The target is a bacterial histidine phosphatase family protein: MLNKEELIKRMQQGGLIFYFRHASTEKDYADQTKADVNDGSTQRVLSEKGWHEAVQIGKAIRYYNIPVGDVMSSDYFRAWQTAWLAFGKYEKNSDFNFLPFENYTENQIDEMKLRVTPYLCRKPLKNKNNIIVAHDDPFEAATGIYPKPQGVCYVIKPINNKSFQILGRIGPKEW

The starting design is a 73-residue minibinder: MITKKELLEKILEKAHAEYKKKMESGEITFKPKDIKVMDKFIEQLIANGKDDEEELEKMYKMFINAFAERDKN

Structure prediction before any mutation:
């Protein structure tokens, strides 16, 4: 797809969607299937590395004068915390939550895809870029792409109400 | 020996003082949500076992400095 310099120029023009996988977390058990979105003690914690990644993402966006519109996150602490550290705002939206299962049925994958896809197809307002901070599984369900590493940004162009184009990606260390 | 509740109260008090100091100096423009978001960060860290006051201080200072960078533009 586009290289970094071409991608940044397109992002500066607005009209795109940025889907971030939340920044790096501490190494913890995989007990997210029992996580409570309202209780941070049940969830994985952003690491110090993740804090630096989120702050650096925000600095880069401001440095490049990339216009920021709506910033949305999943309900999970690591997602809205990444959004807050990077952009100083967020609106929680449960459509970006992963389904709390270790292994997904085809119907569960389809459900995550149906929840996320409309936001990837929605044009931002006033030549701004809309930002989503969320998780690997909903993105993979919608796109077929596993987003790695944590903190990666996928840059998406909405085409129409049912389709989108992935223009490229920027890893957390690539800004 | 300090309980998690006592540690939380101590760290929140220090973090709020640092935020206020930055606000009064003009480095941060007050936003109503800043304190609530910072409190939830600190609460989560302590609930997940962070108990070193110096490390917690470094972490809330990093968080507060991110607000200052946001407002610097």
């Amino acid at each position: 797809m586009l290289n970094k310099e071409e991608l940044i120029k397109r992002m500066q023009q607005g009209g795109l969607i940025f889907y971030f996988r939340h920044a790096s977390t501490e190494k913890d058990y995989a007990d997210q299937t029992k996580a409570d979105v309202n209780d941070g003690s049940t969830q994985r914690v952003l690491s110090e590395k993740g804090w630096h990644e989120a702050v650096q993402i925000g600095k880069a966006i401001r440095y490049y004068n990339i216009p920021v519109g709506d910033v949305m996150s999943s309900d999970y602490f690591r997602a809205w915390q990444t959004a807050w550290l990077a952009f100083g705002k967020y609106e929680k939206n449960s459509d970006f939550n992963f389904l709390p299962f270790e292994n997904y049925t085809e119907n569960q994958i389809d459900e995550m895809k149906l929840r996320v896809t409309p936001y990837l197809c929605r044009k931002p307002l006033k030549n701004k870029n809309n930002i989503i901070v969320a998780h690997d599984d909903p993105f993979e369900a919608a796109t077929g792409i596993y987003p790695k590493p944590q903190g990666v940004c996928y840059v998406i162009k909405p085409i129409n109400n049912k389709s989108f184009q992935i223009l490229g990606r920027i890893g957390p260390k690539e800004w | 020996m300090i309980t998690k509740k006592e540690l939380l109260e101590k760290i929140l008090e220090k973090a709020h003082a640092e935020y206020k100091k930055k606000m009064e100096s003009g480095e941060i423009t007050f936003k109503p949500k800043d304190i609530k978001v910072m409190d939830k960060f600190i609460e989560q860290l302590i609930a997940n076992g962070k108990d070193d006051e110096e490390e917690l201080e470094k972490m809330y200072k990093m968080f507060i400095n991110a607000f200052a960078e946001r407002d610097k533009n």

The binder's second and third helices lie across a mostly helical site. The target offers aromatic and aliphatic surface at Trp51, Phe77, Trp80, Trp84 and Leu85, bordered by polar groups at Ser41, Glu48, Gln81 and Arg62. All structures and changes in binding described here are predicted, not measured. Each design mutates the best binder so far, called the template, and is compared with it.

The first design changes two second-helix residues: lysine 40 to aspartate and asparagine 48 to arginine. Lys40 rests on target Trp80, and Asn48 on target Val45. Computationally, this binder compares favorably with the start and becomes the template. Asp40 touches target Phe77 and Trp80, while Arg48 reaches target Tyr29, Ser41 and Val45 and hydrogen-bonds to the Ser41 backbone. Arginine's reach may help, but neither mutation can be credited alone.

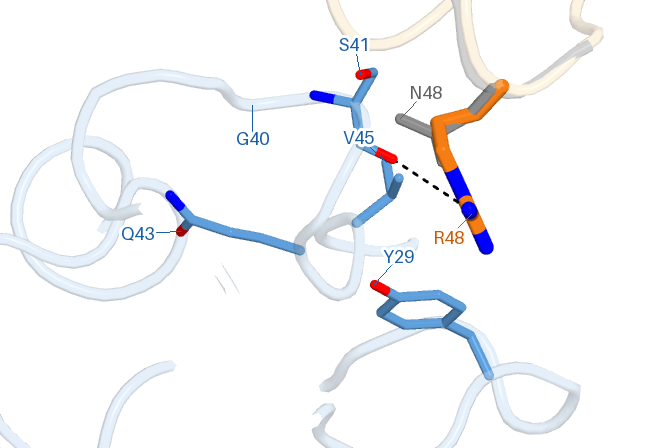
Asparagine 48 to arginine, with the old side chain gray, the new one orange, and target Tyr29, Ser41 and Val45 blue. Here and below, any dashes link polar atoms that lie close in one sampled model; the discussion ignores those that don't recur across predictions.

Next come aspartate 34 to tryptophan and, in the third helix, methionine 59 to leucine. Asp34 grazes target Trp84, and Met59 lies against target Trp51. After these mutations, the binder is predicted to bind more loosely. Trp34 packs against Trp84 and Leu59 adds target Glu48, but binder Val37 loses target Trp80, so the added bulk may disturb neighboring packing.

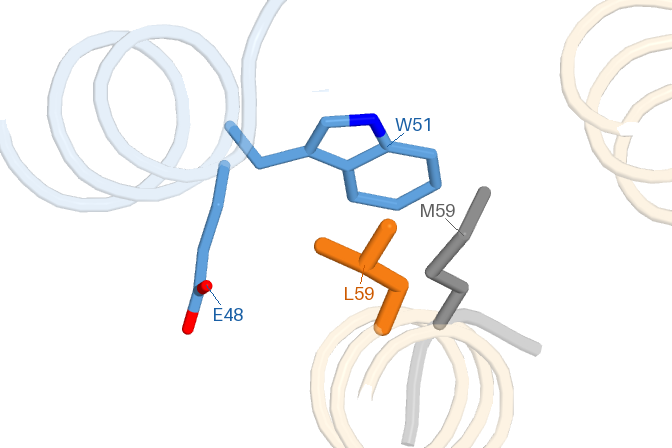
Methionine 59 to leucine, with target Glu48 and Trp51.

Another design pairs methionine 59 to isoleucine with phenylalanine 63 to leucine, at third-helix positions touching target Trp51 and Leu85, respectively. The pair is predicted to leave binding about the same, and the template stays. Ile59 keeps Trp51, while Leu63 only brushes target Trp84 and Leu85. Both may be tolerated, or their effects may cancel.

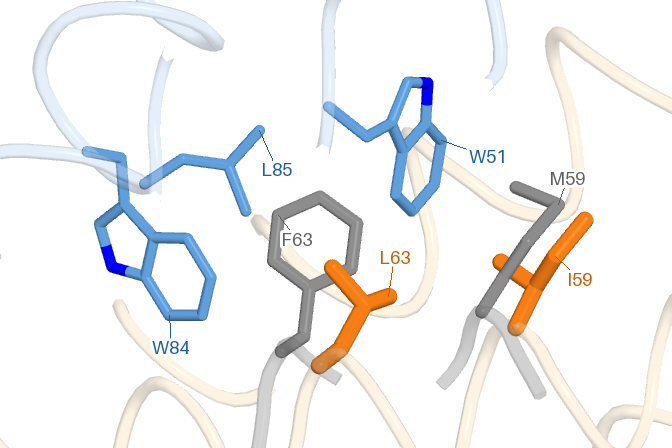
Methionine 59 to isoleucine and phenylalanine 63 to leucine, with target Trp51, Trp84 and Leu85.

Valine 37 to leucine is combined with arginine 48 to lysine. Val37, in the second helix, contacts target Trp80 and Trp84, and Arg48 spans target Tyr29, Ser41 and Val45. Computationally, this binder compares unfavorably with the template. Leu37 keeps both tryptophans, while Lys48 loses Tyr29 but forms a salt bridge with target Asp31. Either mutation could be responsible.

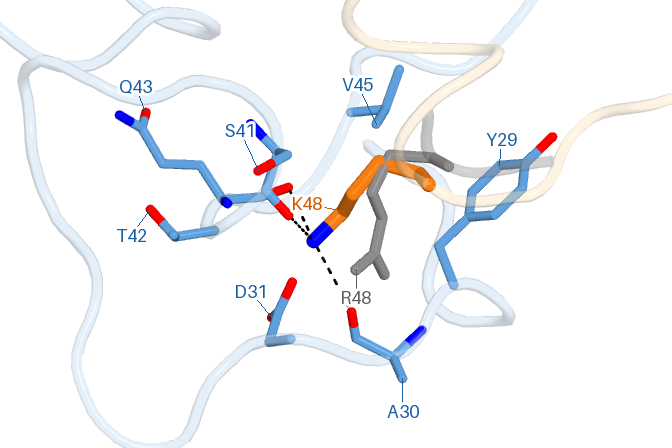
Arginine 48 to lysine, with target Tyr29, Asp31, Ser41 and Val45.

Lysine 50 to proline alters a loop residue that forms a salt bridge with target Glu26. After this mutation, the binder is expected to bind as before, so the template stays. Pro50 has no lasting partner, suggesting that the bridge contributes little or that new contacts elsewhere compensate.

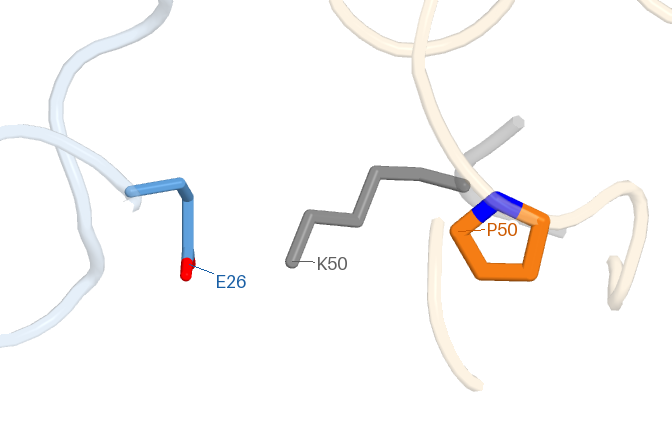
Lysine 50 to proline, with target Glu26.

Glutamine 44 to methionine changes a second-helix residue that sits against target Gly40, Val45 and Phe77 and hydrogen-bonds to Gln81 and the Gly40 backbone. The mutation renders the binder far less potent in the prediction. No reliable bound arrangement emerges, plausibly because methionine cannot replace the amide's hydrogen bonds.

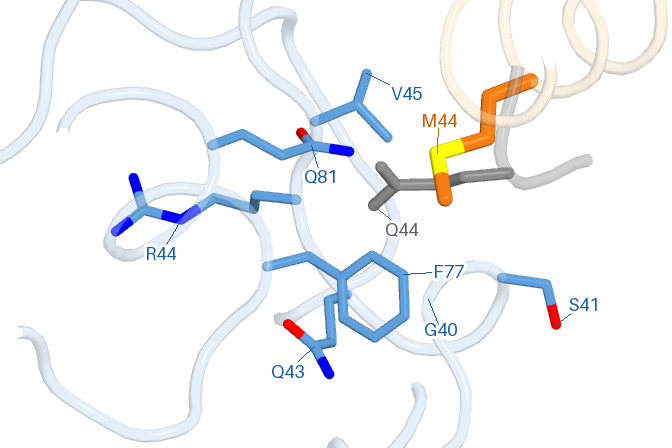
Glutamine 44 to methionine, with target Gly40, Val45, Phe77 and Gln81.

Glutamate 69 to aspartate shortens a third-helix residue that skims target Lys59 and Arg62. Computationally, this binder compares very favorably and becomes the template. Asp69 still only skims them, so its own contacts do not explain the gain. Elsewhere, binder Met38 meets target Trp84, and binder Arg70 hydrogen-bonds to the backbone of target Trp84 and Leu85, though both changes also accompany Pro50 without benefit.

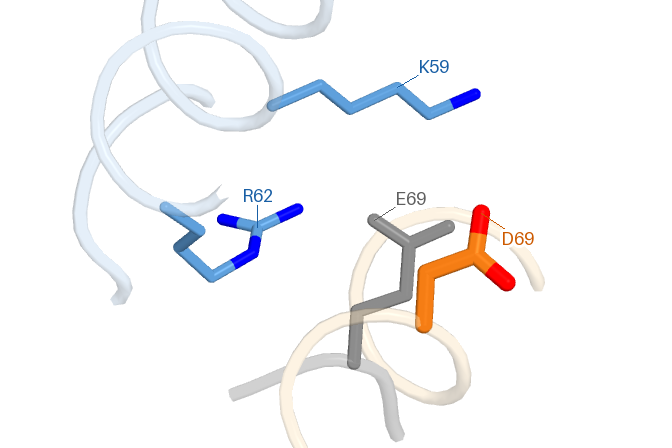
Glutamate 69 to aspartate, with target Lys59 and Arg62.

Valine 37 to leucine is now made alone, where Val37 touches target Trp80, Trp84 and Tyr90. After this mutation, the binder is predicted to bind much more loosely. Leu37 retains those partners, but binder Lys33 loses target Tyr90 and binder Met38 loses Trp84. The longer side chain may push its neighbors off this aromatic surface.

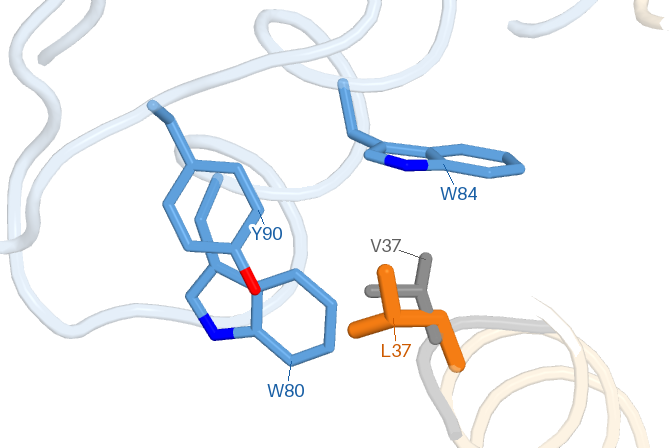
Valine 37 to leucine, with target Trp80, Trp84 and Tyr90.

Phenylalanine 63 to leucine, also alone, replaces a ring now resting on target Trp51, Trp84 and Leu85. The mutation is predicted to make the binder more potent, and this design becomes the template. Leu63 keeps only Trp51, while binder Phe41 gains Trp84. The smaller residue may let Phe41 settle more fully.

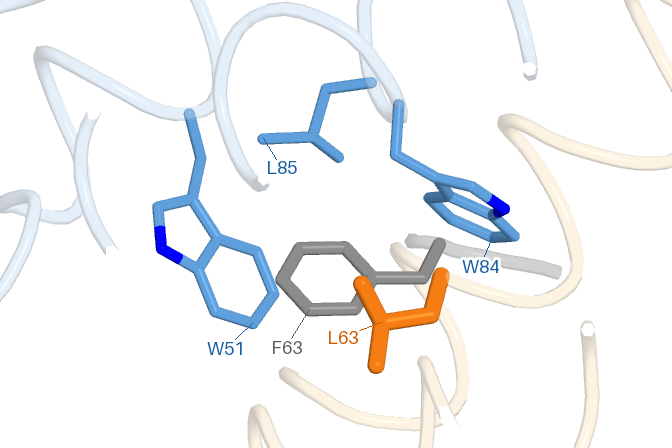
Phenylalanine 63 to leucine, with target Trp51, Trp84 and Leu85.

Glutamine 44 to isoleucine replaces an amide now hydrogen-bonded to target Gln81 and the backbone of target Gly40 and Arg44. Computationally, this binder compares unfavorably with the template. Ile44 preserves the packing against target Gly40, Val45 and Phe77 but loses the hydrogen bonds. As with methionine, a nonpolar side chain seems to leave polar partners unsatisfied.

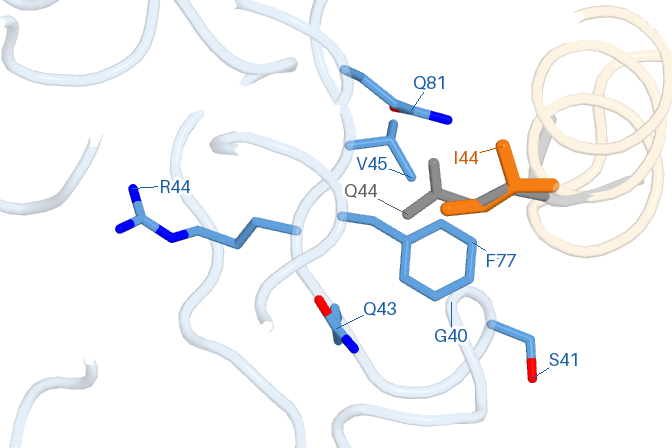
Glutamine 44 to isoleucine, with target Gly40, Arg44, Val45, Phe77 and Gln81.

Valine 37 to leucine returns on the Leu63 template, where Val37 contacts target Trp84 and Tyr90. After this mutation, the binder is expected to bind far more loosely. Leu37 trades Tyr90 for target Trp80, and binder Met38 again loses Trp84, consistent with crowding.

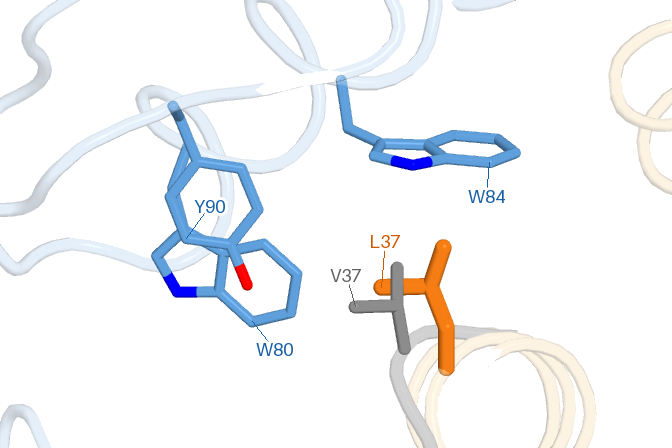
Valine 37 to leucine, with target Trp80, Trp84 and Tyr90.

The next design joins valine 37 to leucine with leucine 45 to glutamine. Val37 lies on target Trp84 and Tyr90, and Leu45, further along the same helix, on target Trp51. Together they render the binder much less potent in the model. Gln45 keeps Trp51 and hydrogen-bonds to the target Leu46 backbone, but binder Met38 loses Trp84. Leu37 alone could account for a drop this large.

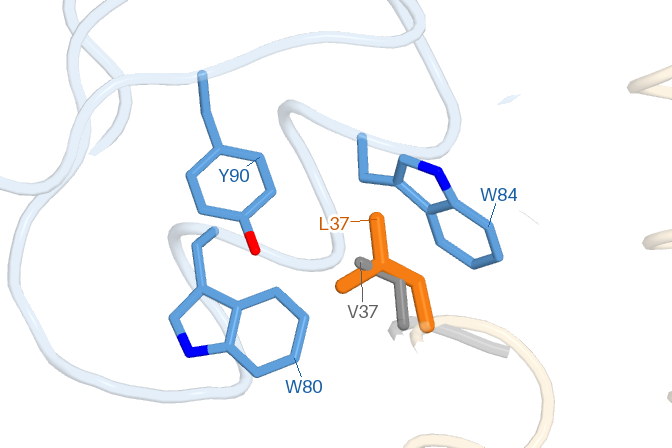
Valine 37 to leucine, with target Trp80, Trp84 and Tyr90.

Leucine 45 to glutamine by itself puts a polar residue where leucine covers target Trp51. Computationally, this binder compares unfavorably with the template. Gln45 bonds to the target Leu46 backbone and no longer packs against Trp51. An amide is probably a poorer partner for the ring, even with the added hydrogen bond.

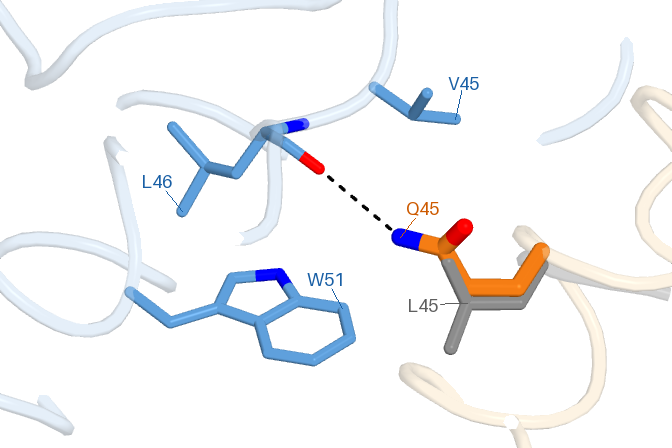
Leucine 45 to glutamine, with target Val45, Leu46 and Trp51.

Methionine 59 to arginine brings charge to another position touching target Trp51. After this mutation, the binder is predicted to bind more loosely. Arg59 leaves Trp51 for salt bridges with target Glu26 and Glu48. Binder Leu45 also loses Trp51, and binder Met38 and Phe41 lose target Trp84, suggesting that the bridges do not repay the lost packing.

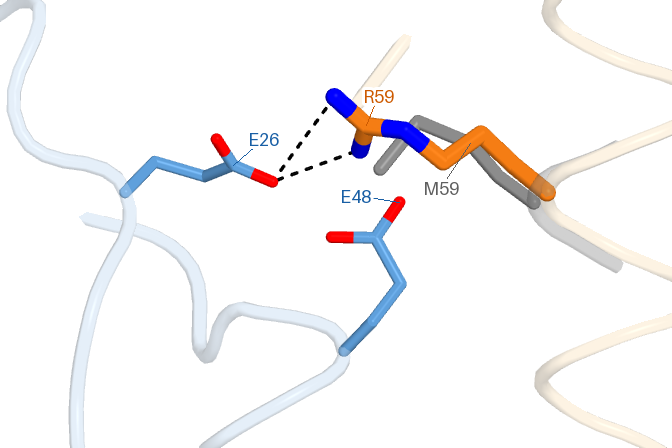
Methionine 59 to arginine, with target Glu26 and Glu48 and the old binder overlaid on the new pose.

Lysine 33 to valine is paired with methionine 62 to serine. Lys33, in the second helix, has no stable partner, while Met62, in the third, covers target Trp51 and His52. The pair is predicted to render the binder far less potent. Val33 touches target Trp84, and Ser62 hydrogen-bonds to target Glu48 and His52 but leaves Trp51. Binder Met38 and Phe41 lose Trp84. Uncovering Trp51 may be costly, though neither mutation is tested alone.

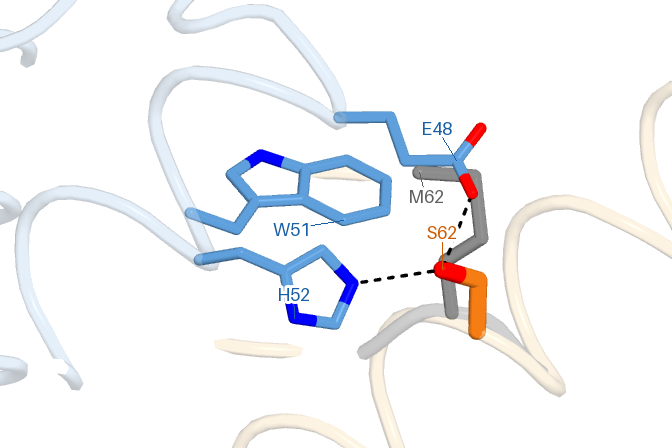
Methionine 62 to serine, with target Glu48, Trp51 and His52 and the old binder overlaid on the new pose.

The best design carries Asp40, Arg48, Leu63 and Asp69, and is predicted to bind far better than the start, with a confidently modelled interface: MITKKELLEKILEKAHAEYKKKMESGEITFKPKDIKVMDDFIEQLIARGKDDEEELEKMYKMLINAFADRDKN

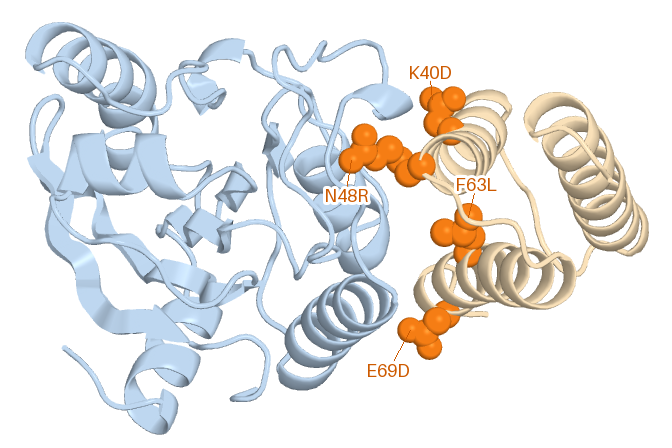
The final complex, with the target pale blue, the binder pale orange and the mutated side chains as orange spheres.

The predictions favor a binder that covers target Trp51 and Trp84 with closely fitted hydrophobic side chains. Binder Leu45, Met59, Met62 and Leu63 surround Trp51, Val37, Met38 and Phe67 meet Trp84, and Phe41 spans both. Size matters, with valine preferred to leucine at binder position 37 and, alongside Met59, leucine to phenylalanine at 63.

Among the binder's polar residues, the predictions favor glutamine at 44, bonded to target Gln81 and nearby backbone, and the pairing of Asp40 with Arg48. They also favor aspartate at 69, which forms a salt bridge with target Arg62 in the final model. They argue against a nonpolar residue at 44, extra length at 37, and trading packing on target Trp51 for hydrogen bonds or salt bridges.